Designing a nanobody against an HTH iclR-type domain-containing protein

How does a binder cover a greasy patch without stranding the polar groups around it? Burying hydrocarbon is generally favorable, but charges and hydroxyls taken out of water need new partners. Our target, an HTH iclR-type domain-containing protein, poses this problem at a site of strands, loops and helix that mixes both kinds of chemistry.

The target is: MVRKVDQTKINKILEALKKHPEGTYVSQISRETNLAKTTVSYLINTKLKDKIQEIILGEKGLFKILKLKT

The starting nanobody is: DVQLVESGGGLVQAGGSLRLSCAASGFTFSNSFMYWGRQAPGKGREWVSGIAPAGDDIAYASSVKGRFTISRDNAKNTLYLQMNNLKPEDTALYYCVKPSARYNPETGSVEVYDYWGQGTQVTVSS

In silico complex, binder last:
């Protein structure tokens, strides 16, 4: 069950992703949401994993472009 | 039309330094990840260093970390690679690379398409 605090943060991240239909990255989401990079990365990789498409650049995930799934 | 034009390569003694530049046009440079790749004679292409659009996330291949510094100037649409303490194994054709992706509705998947410049040769003599 998602805690209420987590849902507020999740909604902020979803809004940031909607602003960038071409894709964005953790640092840009962090700046736009005023959430720590670690919080953004955690929620991306846990609560939002099924909603996010990752495009991997460079070796072994060194860069990840993040987009909402269509 | 994506265009990537590298410059600044040359012949240098081991321990020396070079600074590579890449002039970019035909896309919104400030919105794009950029990276440097290289290809040594008789070897495959390898990733060297990459930089996020705002310059706030930077990564290096382990072989160049501590010796190379990637940077960008978004006002000039230019990508840079400062190469210090060069070694003979750094000898390669160095490429400026714009990674791209597009959604293919026929397959339902994202296809990665990288744009590569013509490259600039770096030769390090021992």
């Amino acid at each position: 069950m998602v805690r209420k605090v987590d849902q507020t943060k999740i909604n902020k991240i979803l809004e940031a992703l909607k602003k960038h239909p071409e894709g964005t990255y953790v640092s840009q989401i962090s700046r736009e949401t005023n959430l720590a990079k670690t919080t953004v990365s955690y929620l991306i990789n846990t609560k939002l994993k099924d909603k996010i498409q990752e495009i991997i650049l460079g070796e072994k995930g060194l860069f990840k472009i993040l987009k909402l799934k269509t | 039309d994506v265009q990537l034009v590298e410059s600044g390569g040359g012949l240098v003694q081991a321990g020396g330094s070079l600074r590579l530049s890449c002039a970019a046009s035909g896309f919104t440079f400030s919105n794009s990840f950029m990276y440097w790749g290289r290809q040594a004679p008789g070897k495959g292409r390898e990733w060297v260093s990459g930089i996020a659009p705002a310059g706030d996330d930077i990564a290096y291949a382990s072989s160049v970390k501590g010796r190379f510094t990637i940077s960008r100037d978004n006002a000039k649409n230019t990508l840079y690679l400062q190469m210090n303490n060069l070694k003979p194994e750094d000898t390669a054709l160095y490429y400026c690379v714009k990674p791209s992706a597009r959604y293919n509705p026929e397959t339902g998947s994202v296809e990665v398409y990288d744009y590569w410049g013509q490259g600039t040769q770096v030769t390090v003599s021992s």

Nothing here is measured in a laboratory: structures and outcomes alike are computed. Residues are numbered sequentially along each chain, without an antibody scheme. Each trial makes one nanobody substitution in the best design so far and is compared with that design.

Briefly, what does Phe33→Lys in CDR1 do to binding? It is predicted to impair it severely. The phenylalanine lies against the target's Tyr25, Leu57, Phe63 and Ile65, whereas the lysine variant has no reliable pose. A charge probably suits this hydrophobic patch poorly.

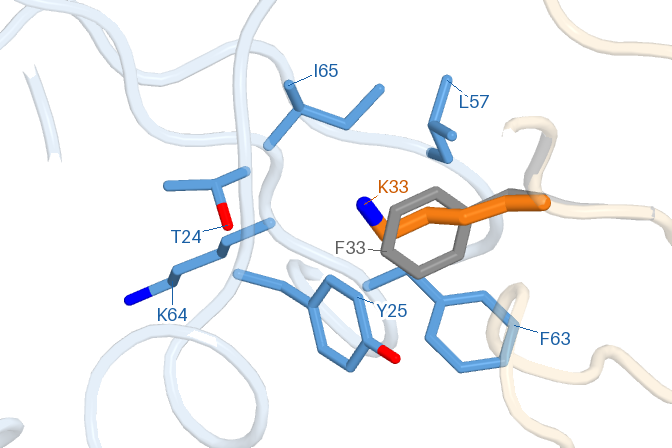
Phe33→Lys laid onto the earlier pose, with the old side chain gray, the new one orange, and target residues including Tyr25, Leu57 and Phe63 blue. Only one of the repeated predictions is pictured each time, with dashes for its possible hydrogen bonds; the description keeps to bonds found in a majority of the models.

How would Ala52→Ile in CDR2 change engagement with the target? It weakens modelled engagement. Isoleucine keeps alanine's contact with target Tyr25 and adds Phe63, but the binder's Asp56 and Asp57 lose their hydrogen bonds to target Tyr25 and Ser27. The extra bulk may displace these neighbors.

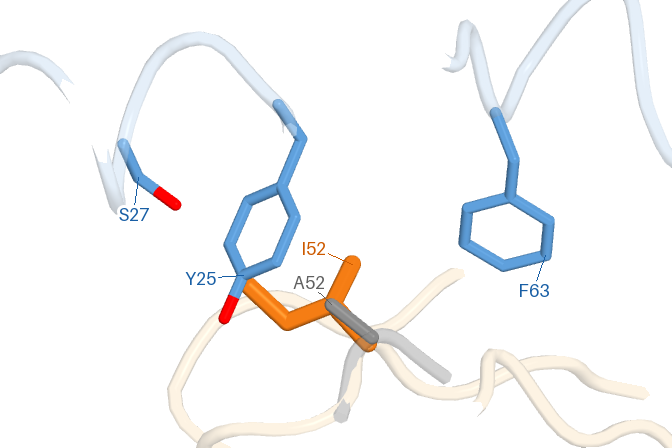
Ala52→Ile beside target Tyr25, Ser27 and Phe63.

Would you say Asp56→Gln in CDR2 pushes affinity up or down? Down, in the prediction. Aspartate touches and hydrogen-bonds to target Tyr25 and forms a salt bridge with Arg31. Neutral glutamine cannot supply that charge pairing, which may be why its variant cannot be placed with confidence.

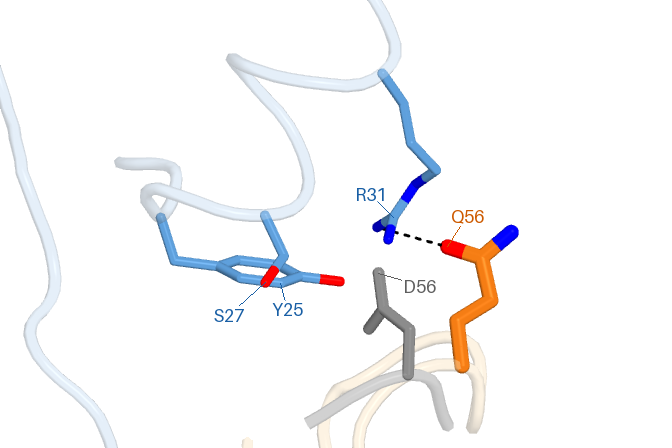
Asp56→Gln beside target Tyr25, Ser27 and Arg31.

Does Phe33→Leu leave binding unchanged? No, predicted binding falls sharply, and the pose becomes uncertain. Leucine is hydrophobic too, so the target patch around Tyr25 and Phe63 seems to need the ring's reach or flat shape as well.

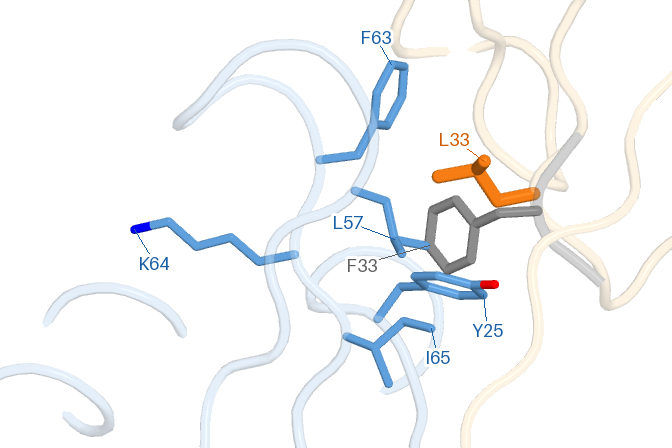
Phe33→Leu beside target Tyr25, Leu57, Phe63 and Ile65.

Would Asp56→Glu help or hurt the interaction? Neither, really, as computed. Glutamate preserves the links to target Tyr25 and Arg31 and also touches Ser27, while binder Ala101 leaves target Ile55. The longer acid appears tolerable here, but aspartate stays.

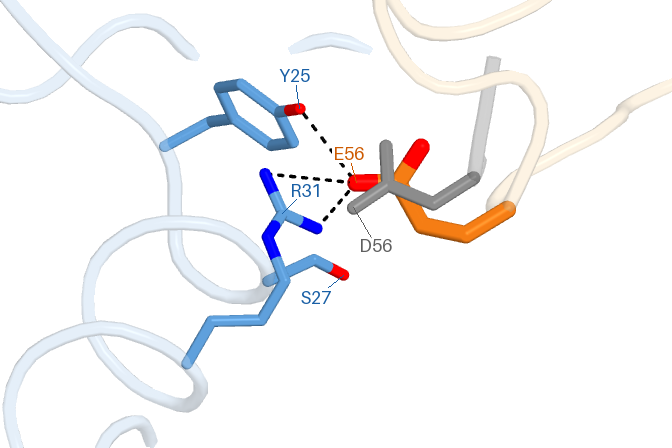
Asp56→Glu beside target Tyr25, Ser27 and Arg31.

What about Phe33→Arg and binding? The prediction is a large loss, with no trustworthy pose. Arginine has a flat end, but that end is charged and presumably a poor replacement for a ring against target Leu57, Phe63 and Ile65.

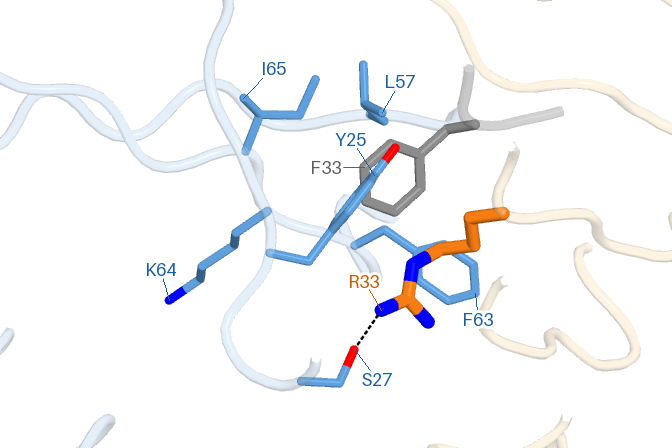
Phe33→Arg beside target Tyr25, Leu57, Phe63 and Ile65.

How would Phe33→Ser alter engagement? Predicted engagement weakens, and the docking is again unsettled. Serine is probably too small and polar to cover the target patch as phenylalanine does. The contacts do not explain why it costs less than leucine.

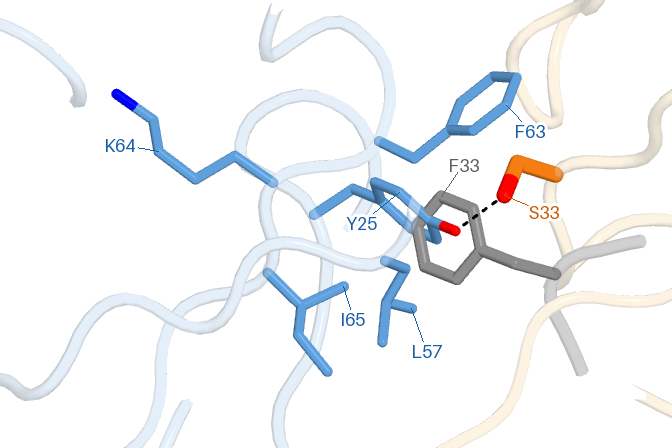
Phe33→Ser beside target Tyr25, Leu57, Phe63 and Ile65.

Which way do you think Pro53→His in CDR2 moves affinity? Down, by computation. Proline rests against target Tyr25, while histidine yields no dependable placement. Proline's compact ring may both fit the surface and hold the loop in shape.

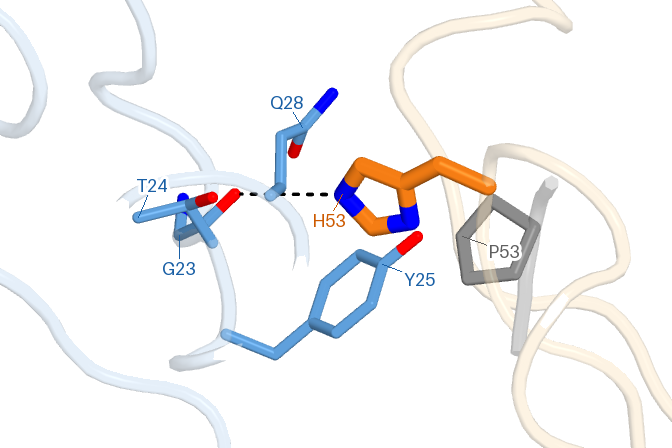
Pro53→His beside target Gly23, Thr24, Tyr25 and Gln28.

Does Pro99→Tyr in CDR3 leave binding unchanged? Yes, predicted binding is about the same, so proline stays. Proline touches target Leu57; tyrosine also reaches Ile55 and Ile65 and hydrogen-bonds to the Glu22 backbone. Other contacts form too, but binder Ala101 and Val110 both leave target Ile55, perhaps offsetting the gains.

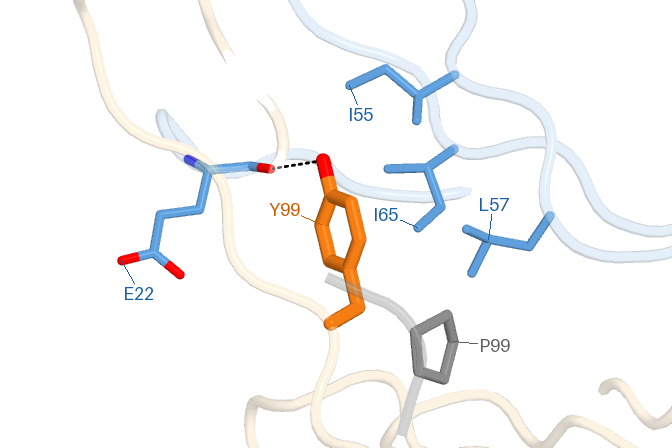
Pro99→Tyr beside target Glu22, Ile55, Leu57 and Ile65.

Would Gly50→Ser in CDR2 help or hurt? It helps the modelled interaction and is carried forward. Glycine only grazes target Phe63, whereas serine settles against it, as does binder Pro99. Filling a small gap seems to outweigh the contacts that binder Ala101 and Val110 lose with target Ile55.

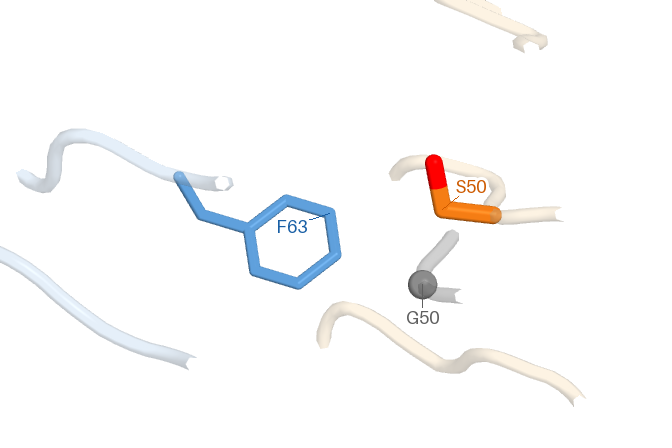
Gly50→Ser beside target Phe63.

In short, what does Pro99→Phe do to binding? It improves predicted binding and joins Ser50 in the best design so far. The pose shifts, and position 99 trades target Phe63 for Ile55, Leu57 and Ile65, hydrophobic strand residues that plausibly suit a large ring. Binder Tyr35 also moves from target Phe63 to Leu57. Tyrosine at 99 was tried without Ser50, so we cannot attribute the difference to its hydroxyl alone.

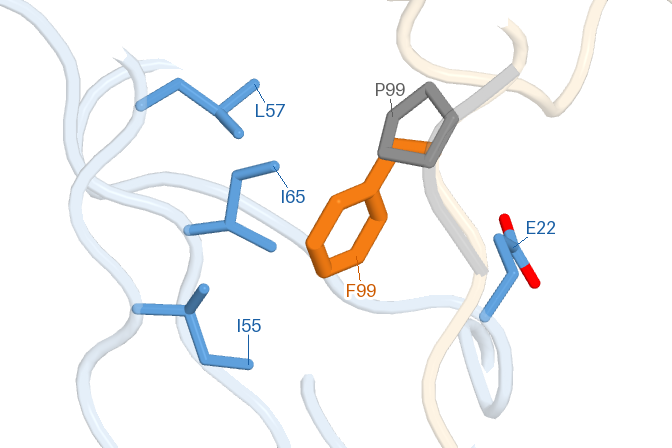
Pro99→Phe, with the old binder laid onto the new pose, beside target Glu22, Ile55, Leu57 and Ile65.

How would Asp56→Tyr change engagement? It greatly weakens computed engagement, leaving no credible pose. A bulky neutral ring cannot reproduce aspartate's salt bridge to target Arg31, and it may crowd Tyr25 as well.

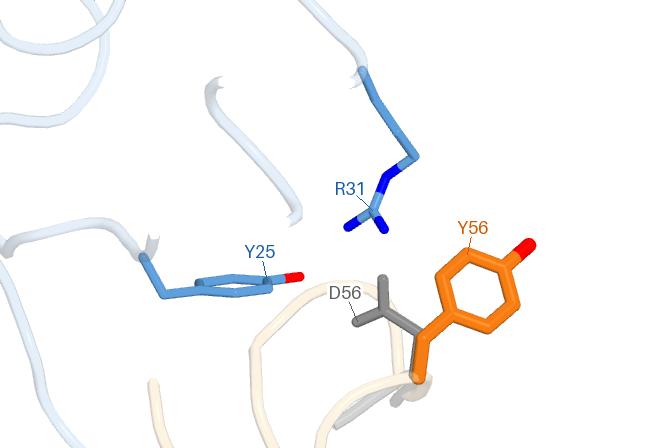
Asp56→Tyr beside target Tyr25 and Arg31.

In your view, does Gly108→Ser in CDR3 raise or lower affinity? It lowers predicted affinity. Glycine just brushes target Lys69, serine finds no lasting partner, and binder Val110 loses target Lys67. The loop may need glycine's flexibility, though the contacts cannot establish that.

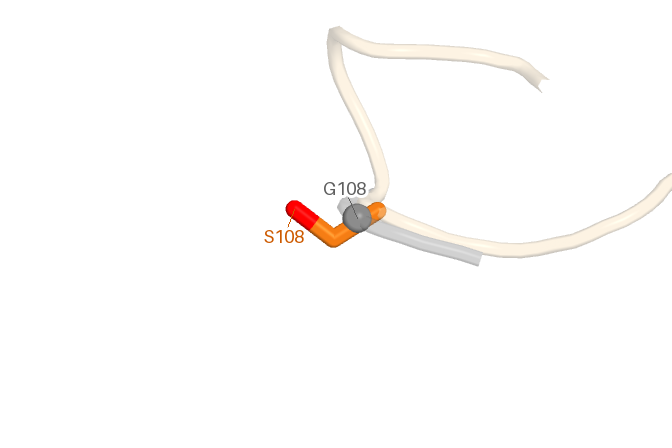
Gly108→Ser, with no target residue near enough to draw.

Does Ala59→Tyr in CDR2 leave binding as it is? No, modelled binding drops steeply. Tyrosine keeps alanine's contacts with target Leu62 and Phe63 and adds a hydrogen bond to the Leu62 backbone. Yet binder Tyr103 and Val110 lose target Lys69 and Lys67, respectively, suggesting that making room for the ring disturbs CDR3.

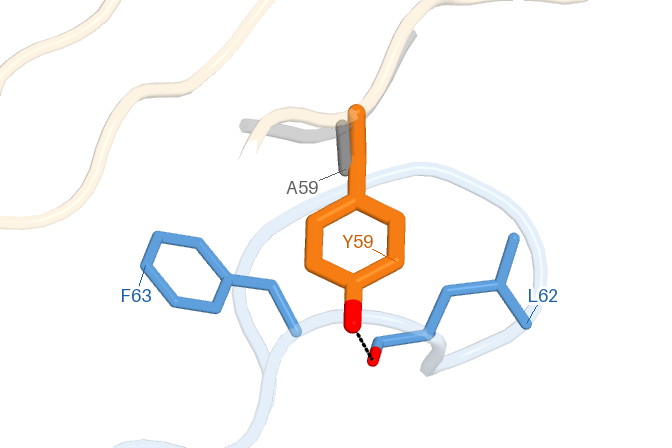
Ala59→Tyr beside target Leu62 and Phe63.

Would Ala52→Asn help or hurt? It is predicted to hurt badly. Alanine sits against target Tyr25, while the asparagine variant finds no convincing position. Together with isoleucine, this suggests there is little room here for a larger side chain, polar or not.

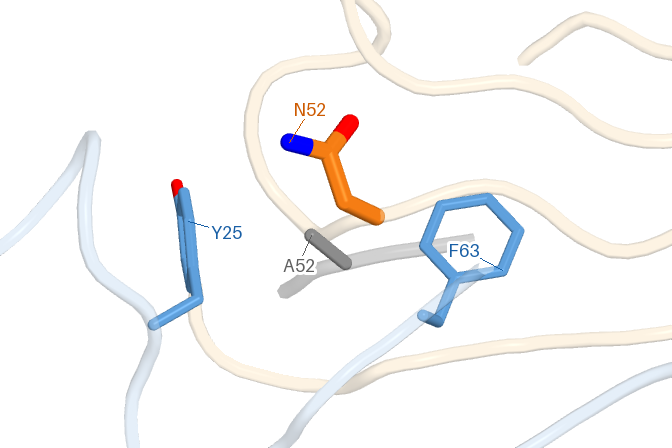
Ala52→Asn beside target Tyr25 and Phe63.

And Asp56→Glu, now alongside Ser50 and Phe99? This time it strongly impairs predicted binding. The salt bridge to target Arg31 survives, but the hydrogen bond to Tyr25 goes. Binder Ala59 also loses target Phe63, and binder Ser62 its hydrogen bond to target Glu59. The shifted pose may no longer accommodate the longer acid.

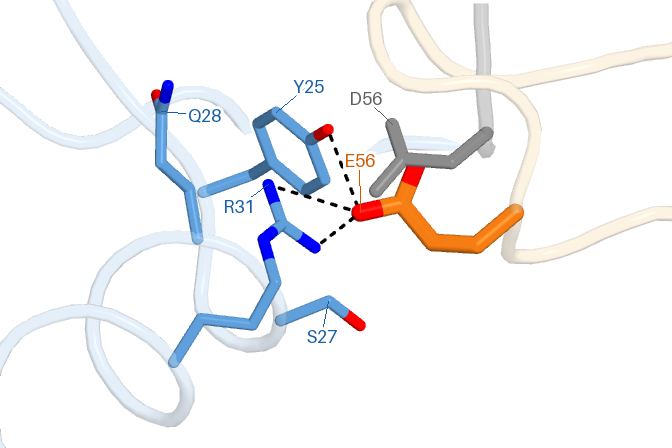
Asp56→Glu beside target Tyr25, Ser27, Gln28 and Arg31.

How would Asp57→Glu in CDR2 change engagement? It greatly strengthens modelled engagement and is kept. Either acid touches target Tyr25 and hydrogen-bonds to Ser27, so these contacts do not explain the gain. Elsewhere, binder Ser50 now meets target Leu57 and hydrogen-bonds to its backbone, although binder Phe33 loses target Gly23 and binder Ser62 a hydrogen bond to target Glu59. The added length may let CDR2 seat better.

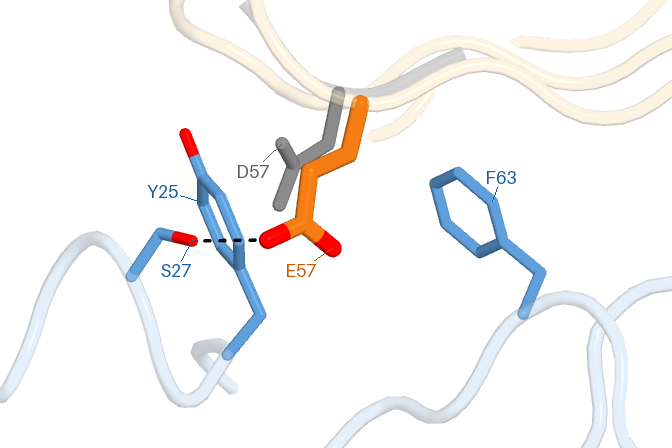
Asp57→Glu beside target Tyr25, Ser27 and Phe63.

Would you expect Tyr35→Val in CDR1 to push affinity up or down? Far down, in the prediction. Both residues touch target Leu57, but with valine, binder Lys98 loses its salt bridge to target Glu22, and binder Val110 its backbone hydrogen bond to target Gln53. The tyrosine may help support CDR3.

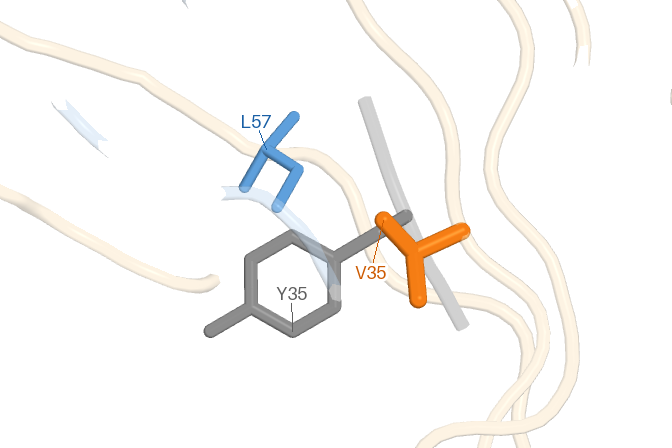
Tyr35→Val beside target Leu57.

The best design overall carries Gly50→Ser, Pro99→Phe and Asp57→Glu. It is predicted to be far better than the start, with a confidently modelled interface.

Its sequence is: DVQLVESGGGLVQAGGSLRLSCAASGFTFSNSFMYWGRQAPGKGREWVSSIAPAGDEIAYASSVKGRFTISRDNAKNTLYLQMNNLKPEDTALYYCVKFSARYNPETGSVEVYDYWGQGTQVTVSS

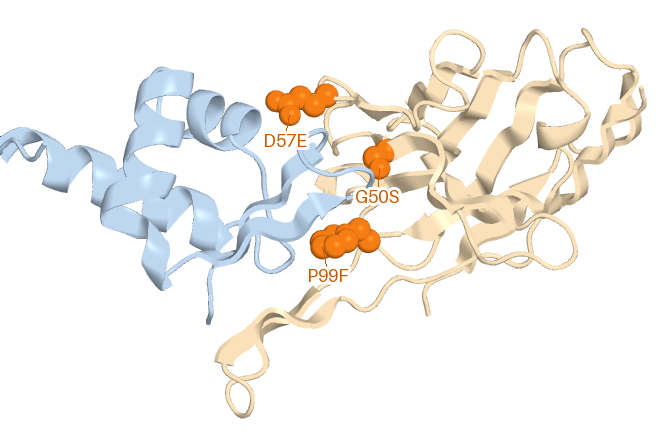
The final complex, with the target pale blue, the binder pale orange and the substituted side chains as orange spheres.

So what does this target want? The predictions favor aromatic cover for its hydrophobic face: binder Phe33 against target Tyr25, Phe63 and Ile65, binder Phe99 across target Ile55, Leu57 and Ile65, and binder Tyr35 beside target Leu57. At the polar edge they favor acids of particular lengths, with binder Asp56 serving target Tyr25 and Arg31, and binder Glu57 reaching target Ser27. A serine at binder position 50 fits against target Phe63 and bonds to the Leu57 backbone.

The predictions also favor keeping the binder's Ala52, Pro53, Ala59 and Gly108, where the larger replacements tried all fare worse. They argue against giving up the ring at 33 or the charge at 56, and against gaining a local contact at the expense of the rest of the interface.